Designing a small binder for a DUF721 domain

The binder covers a largely helical face of the target, a bacterial DUF721 domain-containing protein. Nonpolar side chains line much of this surface, with polar and charged residues scattered among them and along a neighbouring strand.

Target sequence: MPFFTVKKVMAQVLKEYNLADDVETCRIFSKWKEIVGERIAEHTNPVRVRERILYVEVDDPLWLAQMKYMKEEILLKIEGMVKGGVIRDIRFFLHHA

The starting design is a minibinder of 74 residues in three helices: MDEFEAFMSGLLKERKEALKSHPGKDPSAKILKRLVSKFEILLNKYGKAPKKKKGKVQREIYGVLEKIILEARQ

A model of the two together, with the target as the first chain:
């Protein structure tokens, strides 16, 4: 049973770090450029999902203001790319990074 | 070391120990070993990346994690 044991141990570790429950969350992060486009992706970075809220870091106050107007469009894109109900809201915030 | 890097370093360590303890010869075990190696390479790249580039590397790490999750569930 080495094959089953390796998979089980890996699945358990992922579950303990809260990553195993949400392939869709990993997909949102890895496909962020496809979701928002190249220009926006150069100024934004998704950093966390908590309680179905996607937290997105923005590198410039001007872009931060524009991102707030684009929230609904981005949410629709996410719903079209992953199963519904994964993300209910997006919070944009400014970061020095 | 930032919070993301510290969290992922712990995850990487546990996954490496799991593979070491259960050396498999089947195709899925080989795929998982390859993905964990890629995870380690990317995490090293993340630690060395300038702040402006860390976000891109982080997204690559999540891509590998997605593949690990899917493979482990099969």

All structures and outcomes here are computed rather than measured, with each change judged by how a predictive model rates the interface. Every round mutates the binder and is compared with the working design, the best one so far.

Round 1. What happens with glutamate in place of Lys51 and arginine in place of Gln58, both in helix 3? Result: The design ranks better, and both mutations are carried forward. Position 51 rests against the target's Ala97 before and after. Gln58 hydrogen-bonds to the target's Asn45, whereas arginine bonds to the backbone of Pro46 and forms a salt bridge with Glu57. The binder's Glu66 also gains a hydrogen bond to the target's Ser30. The new charge pair is a plausible benefit, but this round cannot divide the credit.

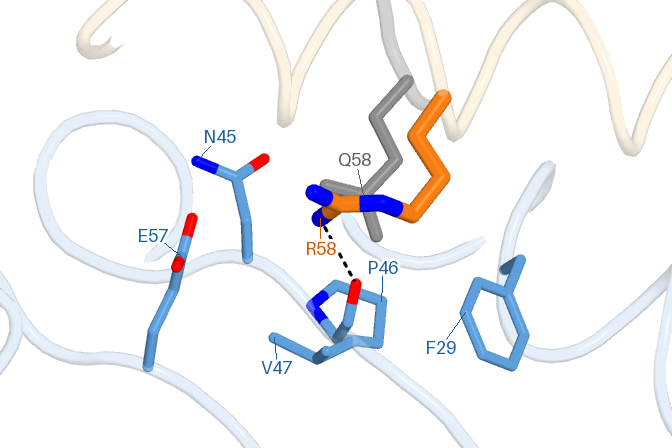
Arginine (orange) in place of Gln58 (gray), with the target's Phe29, Asn45, Pro46, Val47 and Glu57 in blue. Each close-up shows one of several predicted models, with close polar atoms joined by dashes; a bond that most other predictions lack is treated as absent in the text.

Round 2. How does tryptophan in place of Ile69, in helix 3, fare? Result: It ranks worse. Isoleucine makes a nonpolar contact with the target's Val23, and the variant has no reliable predicted placement on the target. Tryptophan is also hydrophobic, but its double ring may be too bulky here.

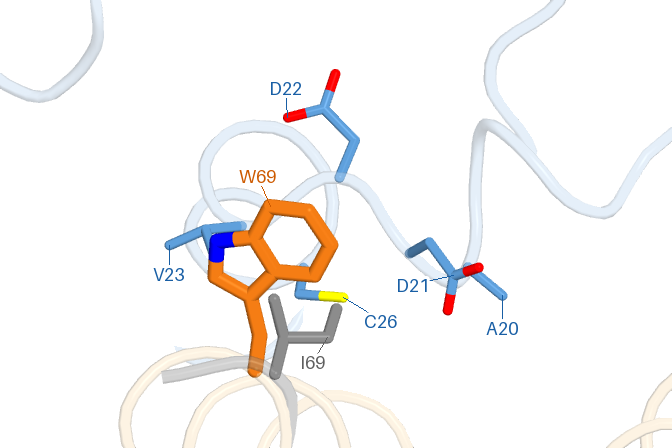
Tryptophan in place of Ile69, overlaid on the earlier pose near the target's Asp21, Asp22, Val23 and Cys26.

Round 3. What about serine in place of Lys56, in helix 3? Result: The ranking is worse. Lysine only grazes the target's Asn45, yet with serine the model cannot dock the binder with confidence. So faint a contact does not explain the drop.

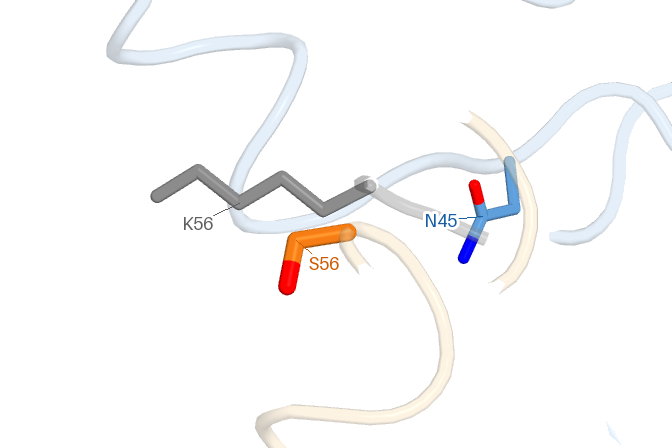
Serine in place of Lys56, with the target's Asn45.

Round 4. What follows from lysine in place of Glu66, in helix 3? Result: This variant ranks far worse. Glutamate lies against the target's Val23, Cys26 and Arg27, forming a salt bridge with Arg27 and a hydrogen bond to Ser30. The lysine variant has no dependable pose, probably because reversing the charge turns attraction to Arg27 into repulsion.

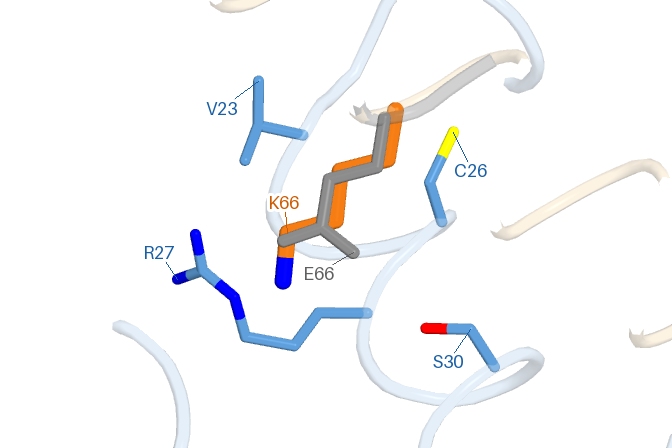
Lysine in place of Glu66, superimposed on the earlier pose with the target's Val23, Cys26, Arg27 and Ser30.

Round 5. How does the binder do with glutamate in place of Ala6, in helix 1, and lysine in place of Arg58? Result: It ranks far worse, and its position becomes uncertain. Ala6 has no lasting contact with the target, while Arg58 engages the target's Pro46 backbone and Glu57. Lysine keeps the charge but lacks arginine's broad hydrogen-bonding tip, so it may not serve both partners. The added glutamate could also be responsible.

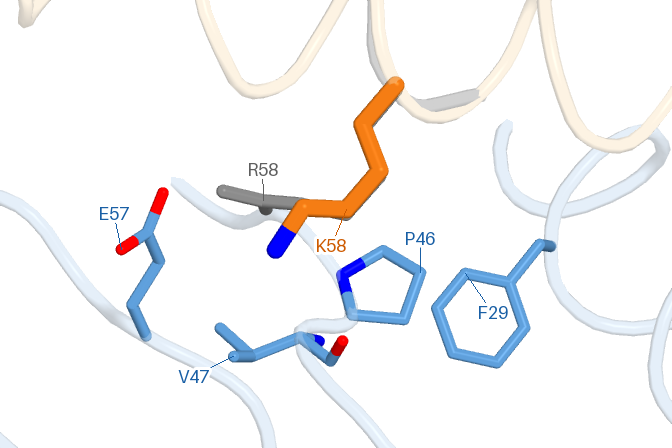
Lysine in place of Arg58, set on the earlier pose beside the target's Pro46, Val47 and Glu57.

Round 6. What is the effect of lysine in place of Arg59 and tyrosine in place of Leu65, both in helix 3? Result: The pair ranks far worse, with no trustworthy model of the complex. Arg59 lies across the target's Phe29, Trp32 and Pro46 and hydrogen-bonds to Asn45, while Leu65 just brushes Cys26. Arginine's flat end group may suit the aromatic rings better than lysine's amine, or tyrosine may crowd its neighbours.

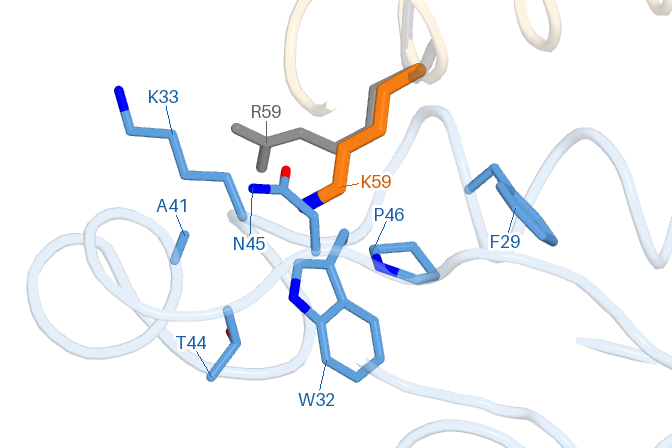
Lysine in place of Arg59, overlaid on the earlier pose among the target's Phe29, Trp32, Asn45 and Pro46.

Round 7. What comes of lysine in place of Glu14, in helix 1, together with lysine in place of Glu51? Result: The design ranks worse. Glu14 leans on the target's Tyr17 and Glu51 on its Ala97, and the variant is not placed convincingly. Neither glutamate has a salt bridge with the target to lose, so the contacts offer no clear cause.

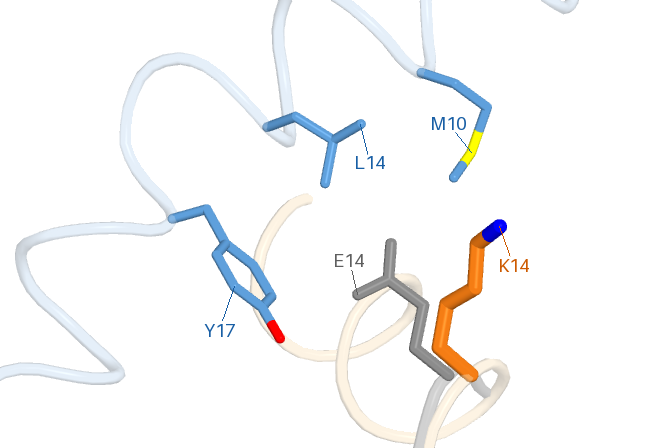
Lysine in place of Glu14, shown on the earlier pose with the target's Met10, Leu14 and Tyr17.

Round 8. What about glycine in place of Glu51 and leucine in place of Glu66? Result: Together they rank worse, leaving the pose in doubt. Leucine cannot reproduce Glu66's salt bridge with the target's Arg27 or its hydrogen bond to Ser30. Glycine removes the side chain that meets the target's Ala97 and tends to loosen helices. Either mutation could account for the decline.

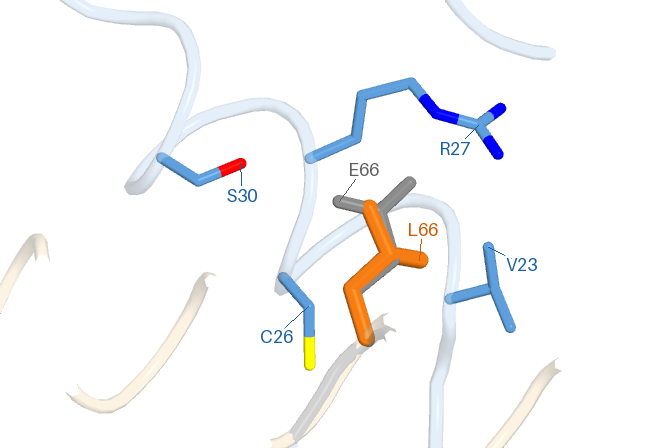
Leucine in place of Glu66, set on the earlier pose with the target's Val23, Cys26, Arg27 and Ser30.

Round 9. How does lysine in place of Glu14 do alone? Result: It ranks better and joins the working design. Lysine keeps the contact with the target's Tyr17 and reaches Val13 as well, while the binder's His22 picks up the target's Val6. Lysine's long hydrocarbon stem may suit this patch, and it removes a negative charge that lay near the target's Glu16 in the starting design. By inference, the setback in round 7 involves Lys51.

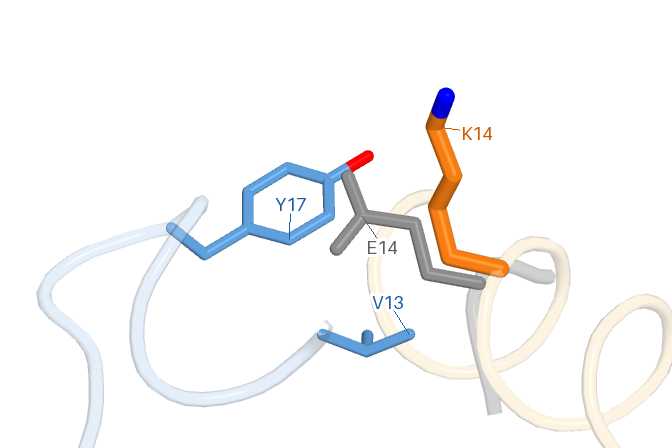
Lysine in place of Glu14, with the old binder overlaid on the new pose beside the target's Val13 and Tyr17.

Round 10. What does phenylalanine in place of Leu70, in helix 3, do? Result: The variant ranks far worse. Leucine nestles against the target's Val23, but phenylalanine yields no credible pose. As at position 69, a rigid ring may fit beside this valine less well than a branched aliphatic chain.

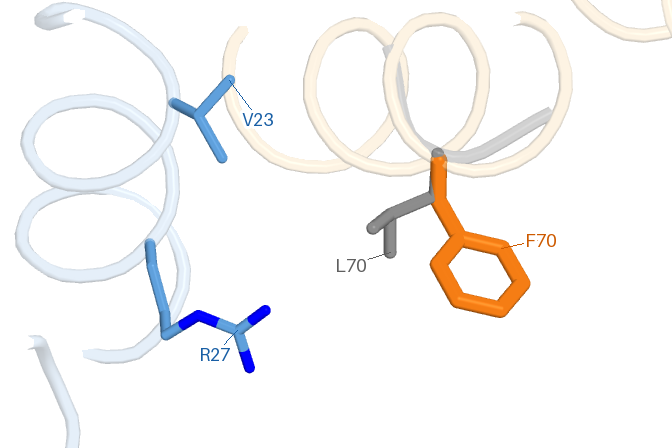
Phenylalanine in place of Leu70, with the target's Val23 and Arg27.

Round 11. What happens with tryptophan in place of Arg59 and threonine in place of Gly63, in helix 3? Result: The ranking is far worse, and no firm pose emerges. Tryptophan probably cannot copy the way arginine both covers the target's Phe29, Trp32 and Pro46 and bonds to Asn45. Gly63 makes only glancing contact with the target's Ser30, but threonine may need more room than is available. Their separate effects are unknown.

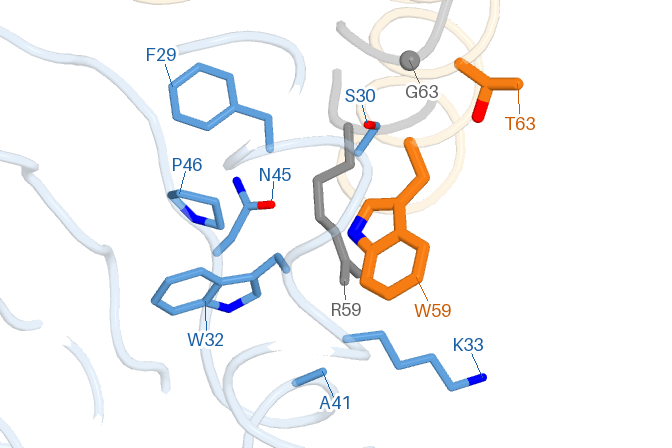
Tryptophan in place of Arg59 and threonine in place of Gly63, near the target's Phe29, Ser30, Trp32, Asn45 and Pro46.

Round 12. How does histidine in place of Tyr62, in helix 3, compare? Result: It ranks far worse. Tyrosine sits against the target's Cys26 and Phe29, and with histidine the predicted arrangement is unreliable. The smaller, more polar ring likely covers this nonpolar patch poorly.

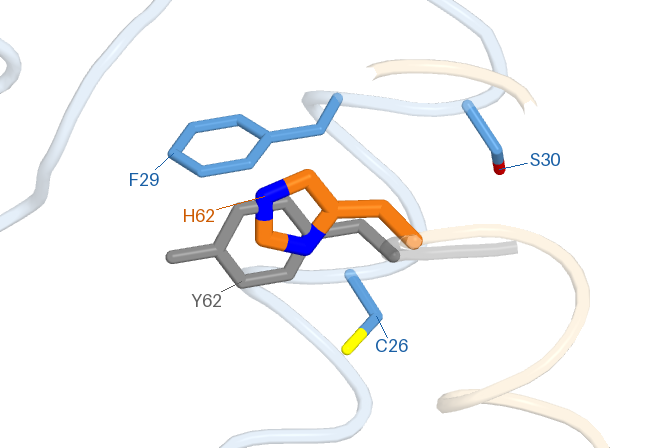
Histidine in place of Tyr62, with the target's Cys26, Phe29 and Ser30.

Round 13. What about arginine in place of Ile68, in helix 3? Result: This design ranks far worse and cannot be positioned with confidence. Isoleucine has only marginal contact with the target's Met10, which explains little. A charged side chain here might disturb the binder's own packing.

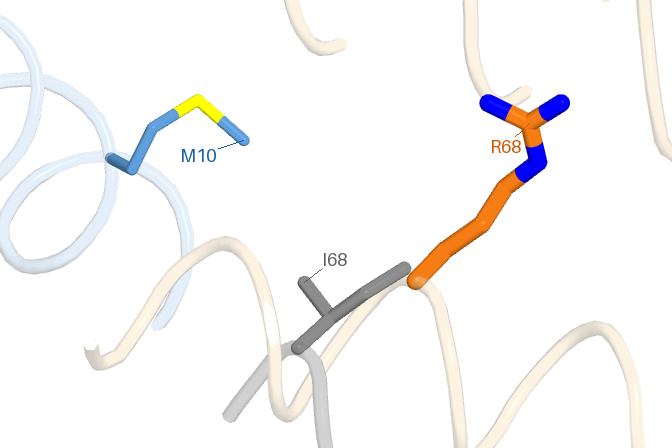
Arginine in place of Ile68, with the target's Met10.

Round 14. What follows from glutamine in place of Arg58, restoring the starting residue? Result: The binder ranks worse. Glutamine hydrogen-bonds to the target's Asn45 and Pro46 backbone, and the binder's His22 gains contact with the target's Phe4, but the salt bridge to Glu57 disappears. This isolates a benefit from Arg58, most likely from pairing with Glu57 while also bonding to the backbone.

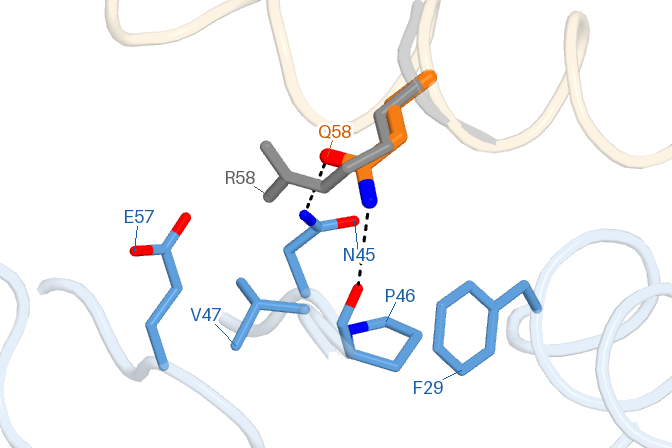
Glutamine in place of Arg58, with the target's Asn45, Pro46, Val47 and Glu57.

Round 15. How does isoleucine in place of Tyr62 fare? Result: It ranks far worse, with no secure pose to replace tyrosine's fit against the target's Cys26 and Phe29. Taken with round 12, this suggests that neither hydrophobicity nor a small ring is enough, and that the site prefers a broad aromatic side chain.

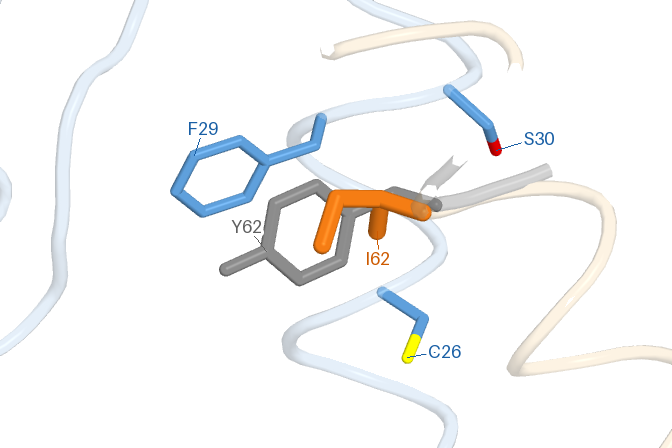
Isoleucine in place of Tyr62, overlaid on the earlier pose with the target's Cys26, Phe29 and Ser30.

Round 16. What is the effect of phenylalanine in place of Arg15, in helix 1? Result: The design ranks far better, and the mutation is kept. Arginine lies against the target's Met10 and Leu14, and phenylalanine contacts both along with Val13. An uncharged ring plausibly suits this greasy patch better than a charged group. Elsewhere, the binder's Leu32 gains contact with the target's Met10 and Leu65 settles against Cys26, while the binder's Leu19 loses Met10 and Glu66 loses Val23.

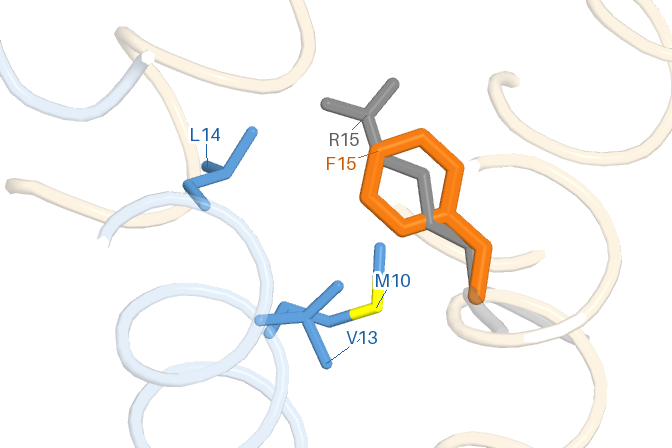
Phenylalanine in place of Arg15, with the target's Met10, Val13 and Leu14.

The best design overall comes from round 16 and carries the new residues Lys14, Phe15, Glu51 and Arg58. It ranks far better than the start, and its interface is predicted with confidence.

Final sequence: MDEFEAFMSGLLKKFKEALKSHPGKDPSAKILKRLVSKFEILLNKYGKAPEKKKGKVRREIYGVLEKIILEARQ

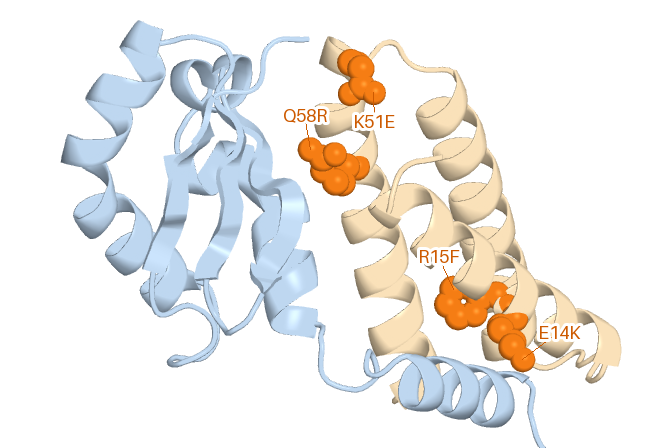
The whole final complex, with the target pale blue, the binder pale orange and side chains that differ from the start as orange spheres.

On the binder's first helix, the predictions favor phenylalanine at 15 over the target's Met10, Val13 and Leu14, and lysine at 14 beside its Val13 and Tyr17. On the third helix, they favor tyrosine at 62 against the target's Cys26 and Phe29, and branched aliphatic residues at 69 and 70 against its Val23.

The favored polar anchors are the binder's Arg58, paired with the target's Glu57, and Glu66, paired with the target's Arg27 and Ser30. Arg59, against the target's Phe29, Trp32 and Asn45, and Glu51, by its Ala97, also appear worth keeping, though both were changed only alongside other mutations.

The predictions argue against large rings at binder positions 69 and 70, histidine or isoleucine at 62, a positive charge at 66 or 68, and serine at 56. The results at 56 and 68 also warn that a residue with little target contact is not necessarily free to change.